Engineer: Which surface of the target does the binder cover?

Analyst: A mostly helical face of a DUF2267 domain-containing protein from Cyanophyceae, along with some adjoining loops.

Engineer: Here is the target sequence: MADPQELSAQFLTREESIKVDAALLTSQDKFVTRLALYALKSLKQIAQETGAPIENITPQQLSAWIEKDETFKQEIENDATFEDFFTRLVISSLNPLKQVSQAANLPIEDLTVEQVIAWFEKQAKLK

And here is the starting design, a 64-residue minibinder: MNENYEMMIRYGERAIKLLLGEEDREEFEEAFLKQMKDIEKEENLTKEEAVDLLVEVMLKLMSQ

This is the structural model for those sequences.
């Protein structure tokens, strides 16, 4: 039986999950970091499929992409209200991604997992 | 005066506990769906608005 932390880890790769687990973050901050990484991965995939730059991808496009993700649907048991809830959590991660992009002086498509994690670690220290 | 705000904080705290695995999955799904109906009714919101509000509150609480 999977718990909520395993649910968020399951829509990331094992490599990504290991990197987050090693971060100097609370469990809550690790969960938020996983959401941001899933959003980044999804944005890169949408950009690759559509040929559009990430800055032109709308929250609605990201929402539609997430709702089609079979891995995501299988783990959430296809409950429409719960799917909408997690989708909205992922959409909310677009703001942190923009901040990471600005701090690194890199477009979002060039961000790495390590850069996103490091940004969240820095924010956690400033708390 | 702050009854609605206090209620939303309680909703957010509950959702965080559920996501961090403090309750089993079946209880989580039942509790979550009931919580969403309460938010829709008490706050007079659509489902989409209720989810959006809950997410906003949760992220605020988690950022401390």
């Amino acid at each position: 039986m999977a718990d909520p932390q395993e649910l968020s880890a399951q829509f990331l790769t094992r490599e990504e999950s290991i990197k987050v687990d090693a971060a100097l973050l609370t469990s809550q901050d690790k969960f938020v970091t996983r959401l941001a990484l899933y959003a980044l991965k999804s944005l890169k995939q949408i950009a690759q499929e559509t040929g559009a730059p990430i800055e032109n991808i709308t929250p609605q496009q990201l929402s539609a992409w997430i709702e089609k993700d079979e891995t995501f649907k299988q783990e959430i048991e296809n409950d429409a209200t719960f799917e909408d809830f997690f989708t909205r959590l992922v959409i909310s991660s677009l703001n942190p991604l923009k901040q990471v992009s600005q701090a690194a002086n890199l477009p979002i498509e060039d961000l790495t997992v390590e850069q996103v994690i490091a940004w969240f670690e820095k924010q956690a220290k400033l708390k | 005066m702050n009854e609605n705000y206090e209620m939303m904080i309680r909703y957010g705290e509950r959702a965080i506990k559920l996501l961090l695995g403090e309750e089993d999955r079946e209880e989580f799904e039942e509790a979550f769906l009931k919580q969403m109906k309460d938010i829709e009714k008490e706050e007079n919101l659509t489902k989409e608005e209720a989810v959006d509000l809950l997410v906003e509150v949760m992220l605020k609480l988690m950022s401390q």

Analyst: Every structure and every change in binding we discuss is computed by a model that judges predicted interfaces, so none of it is measured.

Engineer: What do L33R and K47D do together?

Analyst: The prediction is essentially unchanged, so the starting design remains the current lead. These edits add a positive charge to the binder's second helix and reverse a charge in the third. Neither design is placed reliably on the target, so no contacts can be assigned.

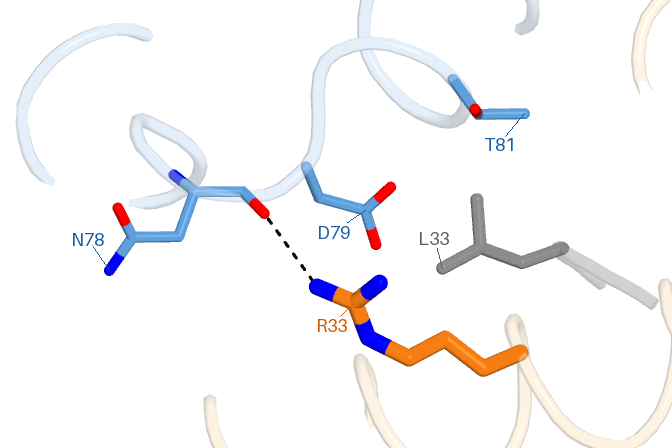
L33R near the target's Asn78, Asp79 and Thr81, with the old side chain gray, the new one orange and target residues blue. Throughout, dashed lines are the polar contacts of just the one model drawn; some don't hold up in repeat predictions, and the text doesn't count them.

Engineer: How about L61I, in the third helix?

Analyst: It comes out level in the prediction and is not kept. Isoleucine moves the side chain's branch closer to the backbone, and the binder's position stays uncertain.

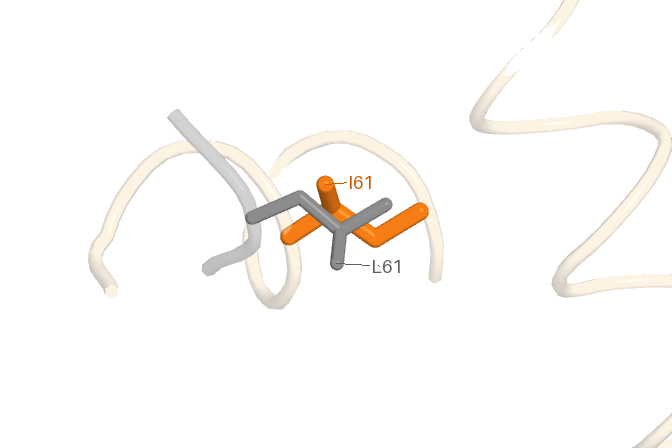
L61I, with no target residue near enough to draw.

Engineer: And L33F with L54V?

Analyst: This variant is predicted to bind more weakly than the current lead. A hydrophobic side chain grows in the second helix and another shrinks in the third, but without a dependable placement, contacts cannot explain the loss.

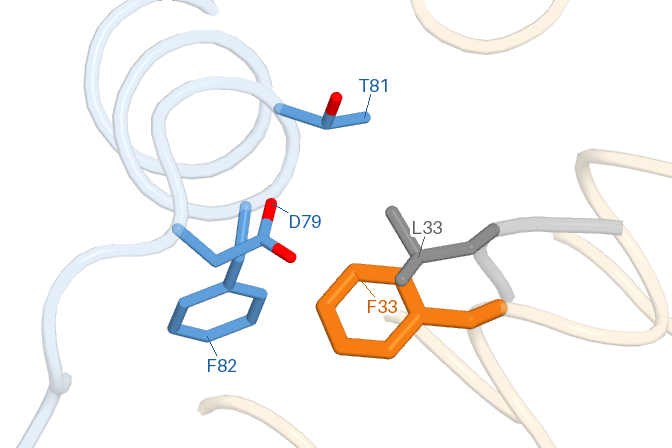
L33F with the target's Asp79, Thr81 and Phe82.

Engineer: What about L33I alone?

Analyst: The modelled interface holds about steady, and the edit is dropped. Size and hydrophobicity are preserved, and how the binder docks is still unresolved.

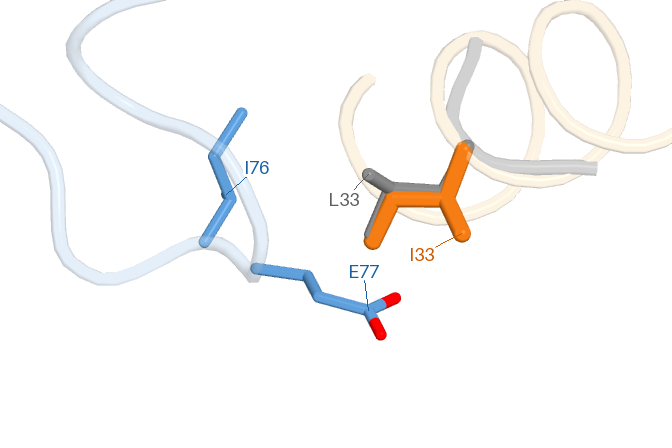
L33I with the target's Ile76 and Glu77, the old binder overlaid on the new pose.

Engineer: How do F32L and M62T fare?

Analyst: They come out behind in the prediction. The second helix loses an aromatic ring, and the third trades methionine for a short, polar threonine. Both remove hydrophobic surface, though there are no trustworthy contacts to show whether that matters.

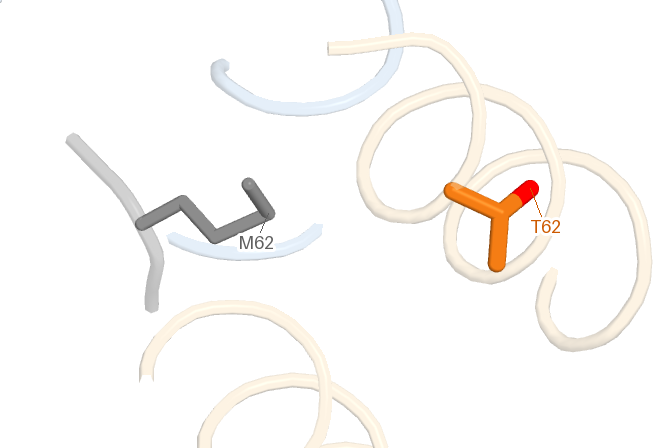
M62T, the old binder overlaid on the new pose, with no target residue near enough to draw.

Engineer: What happens with E48Q and V51K?

Analyst: The modelled interface deteriorates. The third helix loses a negative charge and gains a positive one where a small hydrophobic residue sits. The docking remains too uncertain to say why this hurts.

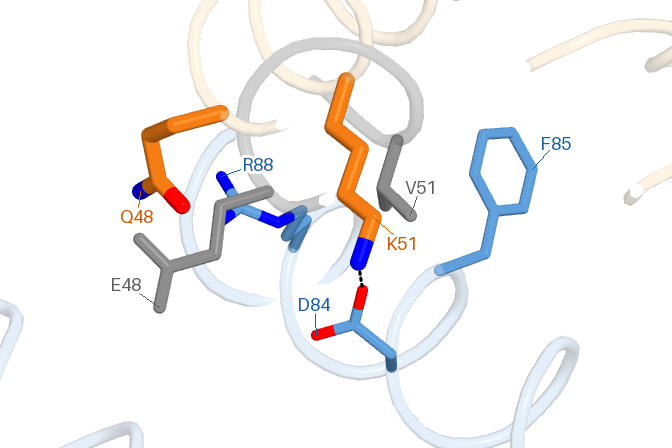
V51K and E48Q with the target's Asp84, Phe85 and Arg88.

Engineer: And L18W with V55L?

Analyst: Predicted binding is weaker. Adding bulk to the first and third helices does not settle the binder onto the target, and the two effects cannot be separated.

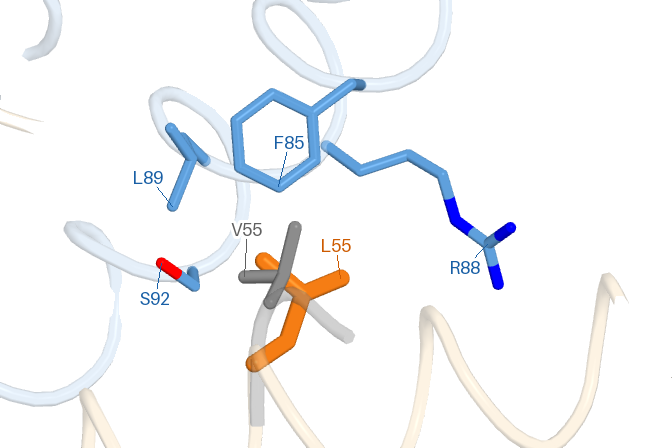
V55L with the target's Phe85, Arg88, Leu89 and Ser92.

Engineer: What about F32N and V51M?

Analyst: The pair falls behind in the prediction, so the starting design is still the current lead. A small polar amide replaces the ring at 32, and the side chain at 51 lengthens. Again there are no reliable contacts to interpret.

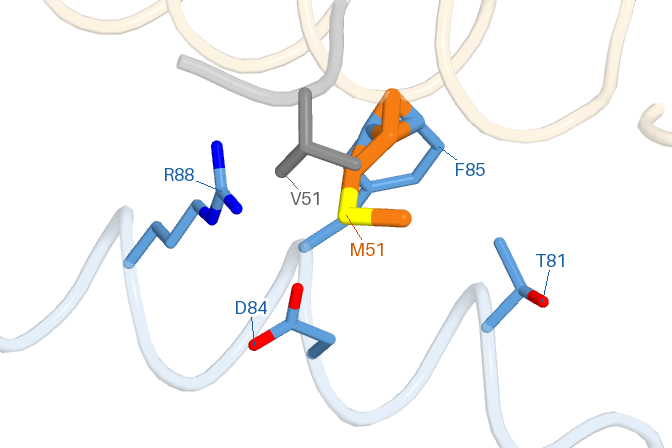
V51M with the target's Thr81, Asp84, Phe85 and Arg88.

Engineer: What does I16K do, in the first helix?

Analyst: It is predicted to bind far more tightly and becomes the current lead. The binder now has a well-defined placement, yet its Lys16 makes no consistent contact with the target, so contacts at that position don't explain the gain. Perhaps a charged residue suits an exposed position better, or discourages a competing arrangement.

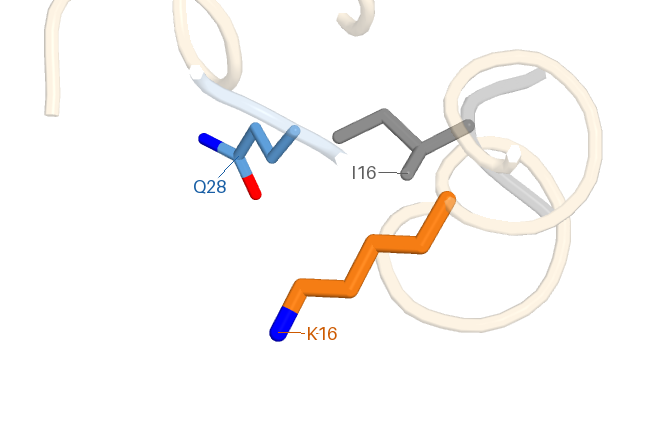
I16K with the target's Gln28.

Engineer: With that carried forward, how does F32H fare?

Analyst: The modelled interface deteriorates sharply. In the current lead, the binder's Phe32 rests against the target's Thr81, Phe82 and Phe85, and with histidine the placement becomes unreliable again. This single edit suggests that the patch needs a larger, more hydrophobic ring, which also fits the losses in the variants carrying leucine or asparagine there.

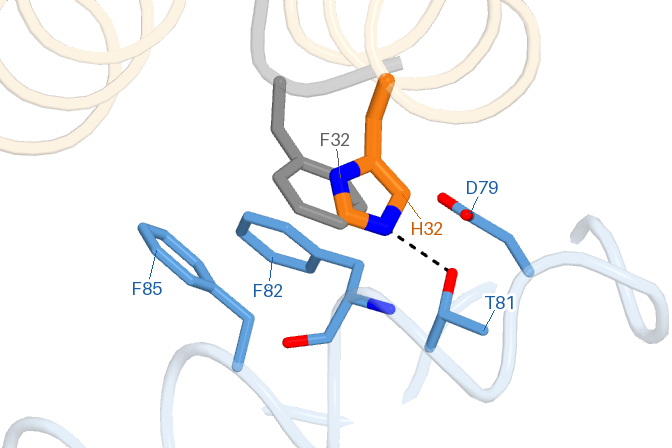
F32H with the target's Asp79, Thr81, Phe82 and Phe85.

Engineer: And K16Q with L18W?

Analyst: They come out far behind in the prediction. The binder's Lys16 has no regular partner and its Leu18 only grazes the target's Phe31 and Phe85, yet the variant loses its defined placement. Removing the charge could be responsible, as could crowding by tryptophan, which appears in an earlier losing pair too.

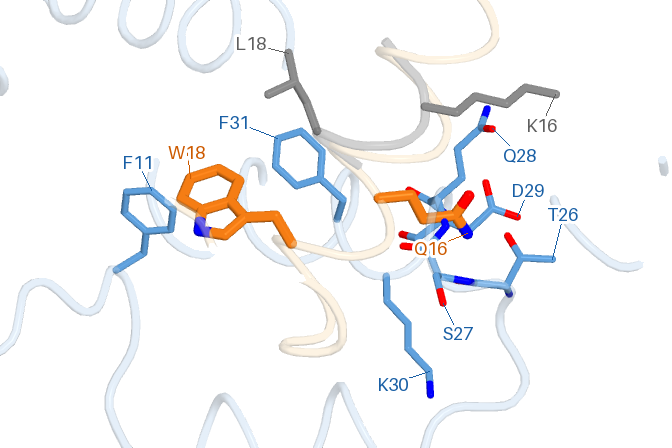
L18W and K16Q with the target's Phe11 and Thr26 through Phe31, the variant overlaid on the earlier design's pose.

Engineer: How about S63N, near the binder's C-terminus?

Analyst: Predicted binding hardly moves, and serine stays. Neither polar side chain keeps up any contact with the target, which fits a position outside the interface.

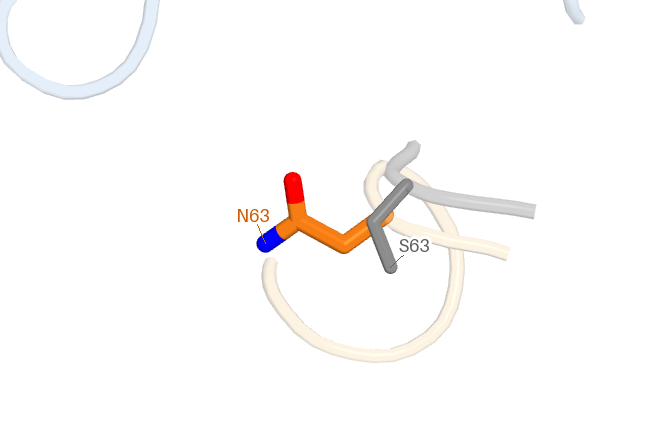
S63N, with no target residue near enough to draw.

Engineer: What do F28M and F32Y do, in the second helix?

Analyst: The modelled interface improves, and this variant becomes the current lead. The binder's Phe28 lies against the target's Phe31, Phe82 and Phe85, whereas Met28 meets Phe11, Phe31, Phe82 and Phe86. A flexible hydrophobic chain may fit among those rings more easily.

The binder's Tyr32 keeps the contacts of Phe32 and adds hydrogen bonds to the target's Thr81, including its backbone. Tyrosine offers a hydroxyl without giving up the six-membered ring, though neither edit can be credited alone. Elsewhere, the binder's Leu20 takes over from Leu19 against the target's Gln28, while Leu19 leaves the target's Phe31 and the binder's Arg25 stops nestling against the target's Ala9.

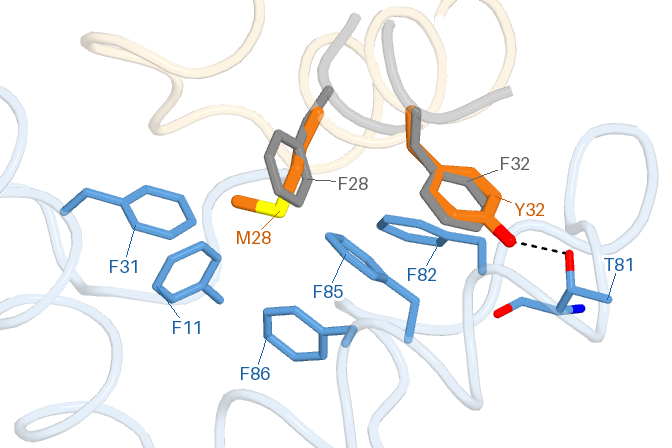
F28M and F32Y with the target's Phe11, Phe31, Thr81, Phe82, Phe85 and Phe86.

Engineer: And E22V with E29W?

Analyst: This variant is predicted to bind more tightly and takes over as the current lead. In the binder's loop, Glu22 only brushes the target's Phe31 and Arg34, while Val22 sits against Phe31. In the second helix, Glu29 touches the target's Phe82, while Trp29 also covers Glu75 and Ile76 and hydrogen-bonds to Asp79. Both edits plausibly help by replacing a carboxylate beside an aromatic ring with nonpolar surface, but their shares are unknown.

The binder's Arg25 also gains a hydrogen bond to the target's Tyr38, a salt bridge with Asp69 and contact with Phe86. In exchange, the binder's Tyr32 gives up its close packing with the target's Thr81 and its bond to that residue's backbone.

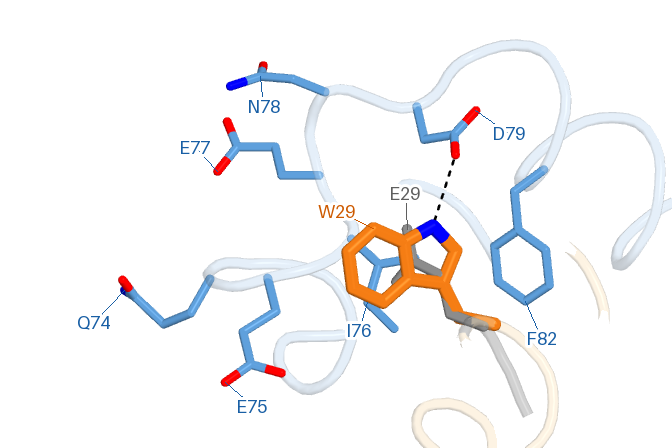
E29W with the target's Gln74 through Asp79 and Phe82.

Engineer: What happens with R25H and V55I?

Analyst: Predicted binding is much weaker, so neither is kept. In the second helix, the binder's Arg25 reaches along the target's Phe11, Tyr38, Phe72 and Phe86, hydrogen-bonds to Tyr38 and Thr71, pairs with Asp69 and makes a backbone-to-backbone bond with Ala9. His25 merely rests against Thr71. In the third helix, Ile55 retains valine's contacts with the target's Phe85 and Arg88 and adds Asp84.

The binder also shifts, breaking the salt bridge from its Glu23 to the target's Arg34 and the bond from its Trp29 to the target's Asp79. Losing arginine's reach and charge is the likelier cause, although isoleucine may contribute.

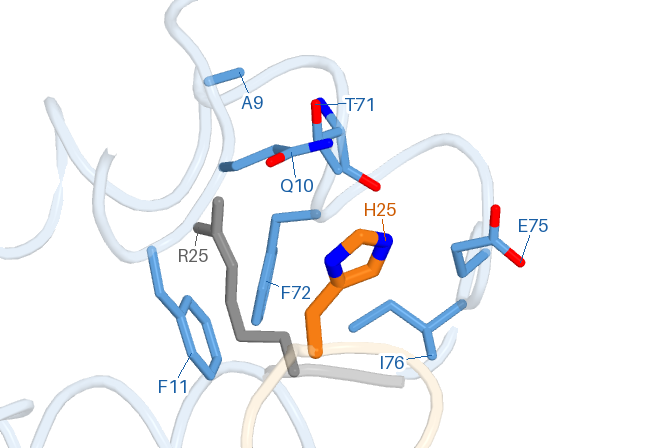
R25H with the target's Ala9, Gln10, Phe11, Thr71, Phe72, Glu75 and Ile76.

Engineer: And L20P with M58F?

Analyst: The pair lands far behind in the prediction. The binder's Leu20 lies against the target's Gln28 and Phe31, but Pro20 only skims Ser27, and proline could distort the first helix. In the third helix, Phe58 meets the same target residues as Met58, namely Phe31, Phe85 and Leu89, though its rigid ring may crowd them.

Either edit could cause the losses elsewhere. The binder's Met28 leaves the target's Phe11, its Met62 leaves Phe31, and its Trp29 touches Asp79 without the hydrogen bond.

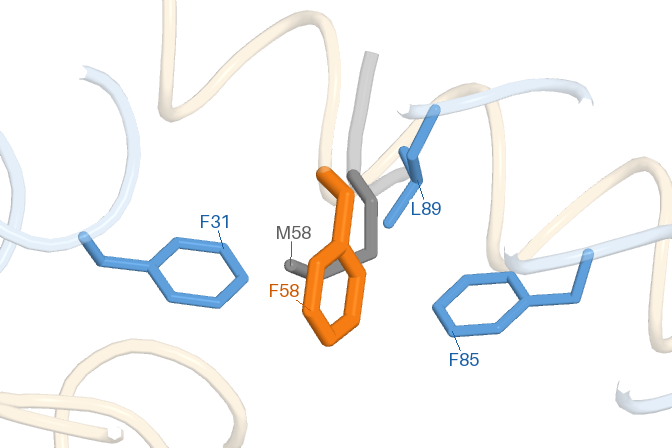
M58F with the target's Phe31, Phe85 and Leu89.

Engineer: Which design is best overall?

Analyst: The one carrying I16K, E22V, F28M, E29W and F32Y. It is predicted to bind far more tightly than the starting design, and its interface is modelled with confidence. Its sequence is: MNENYEMMIRYGERAKKLLLGVEDREEMWEAYLKQMKDIEKEENLTKEEAVDLLVEVMLKLMSQ

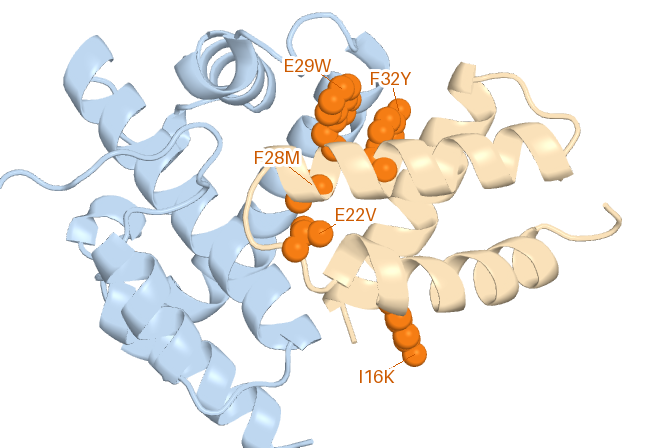
The final complex, with the target pale blue, the binder pale orange and the side chains changed from the start as orange spheres.

Engineer: So what does this target want from a binder?

Analyst: The predictions favor hydrophobic coverage of the target's Phe11, Phe31, Phe82, Phe85, Phe86 and Leu89. The binder supplies it with flexible methionines at 28, 58 and 62, backed by leucines at 19, 20, 54 and 59 and valines at 22, 51 and 55. Position 32 favors a phenylalanine-like ring, with tyrosine adding hydrogen bonds to the target's Thr81 and the backbone of Phe82. Tryptophan at 29 extends the coverage toward the target's Ile76 and Asp79.

Around that core, the predictions favor complementary charges: the binder's Arg25 reaching the target's Asp69, its Glu23 facing Arg34 and its Asp52 facing Arg88. They also favor lysine at 16, despite its lack of a steady partner. They argue most clearly against histidine at 32. On the less certain evidence of paired edits, they also disfavor leucine or asparagine at 32, a shorter side chain at 25, tryptophan at 18, and proline at 20 together with phenylalanine at 58.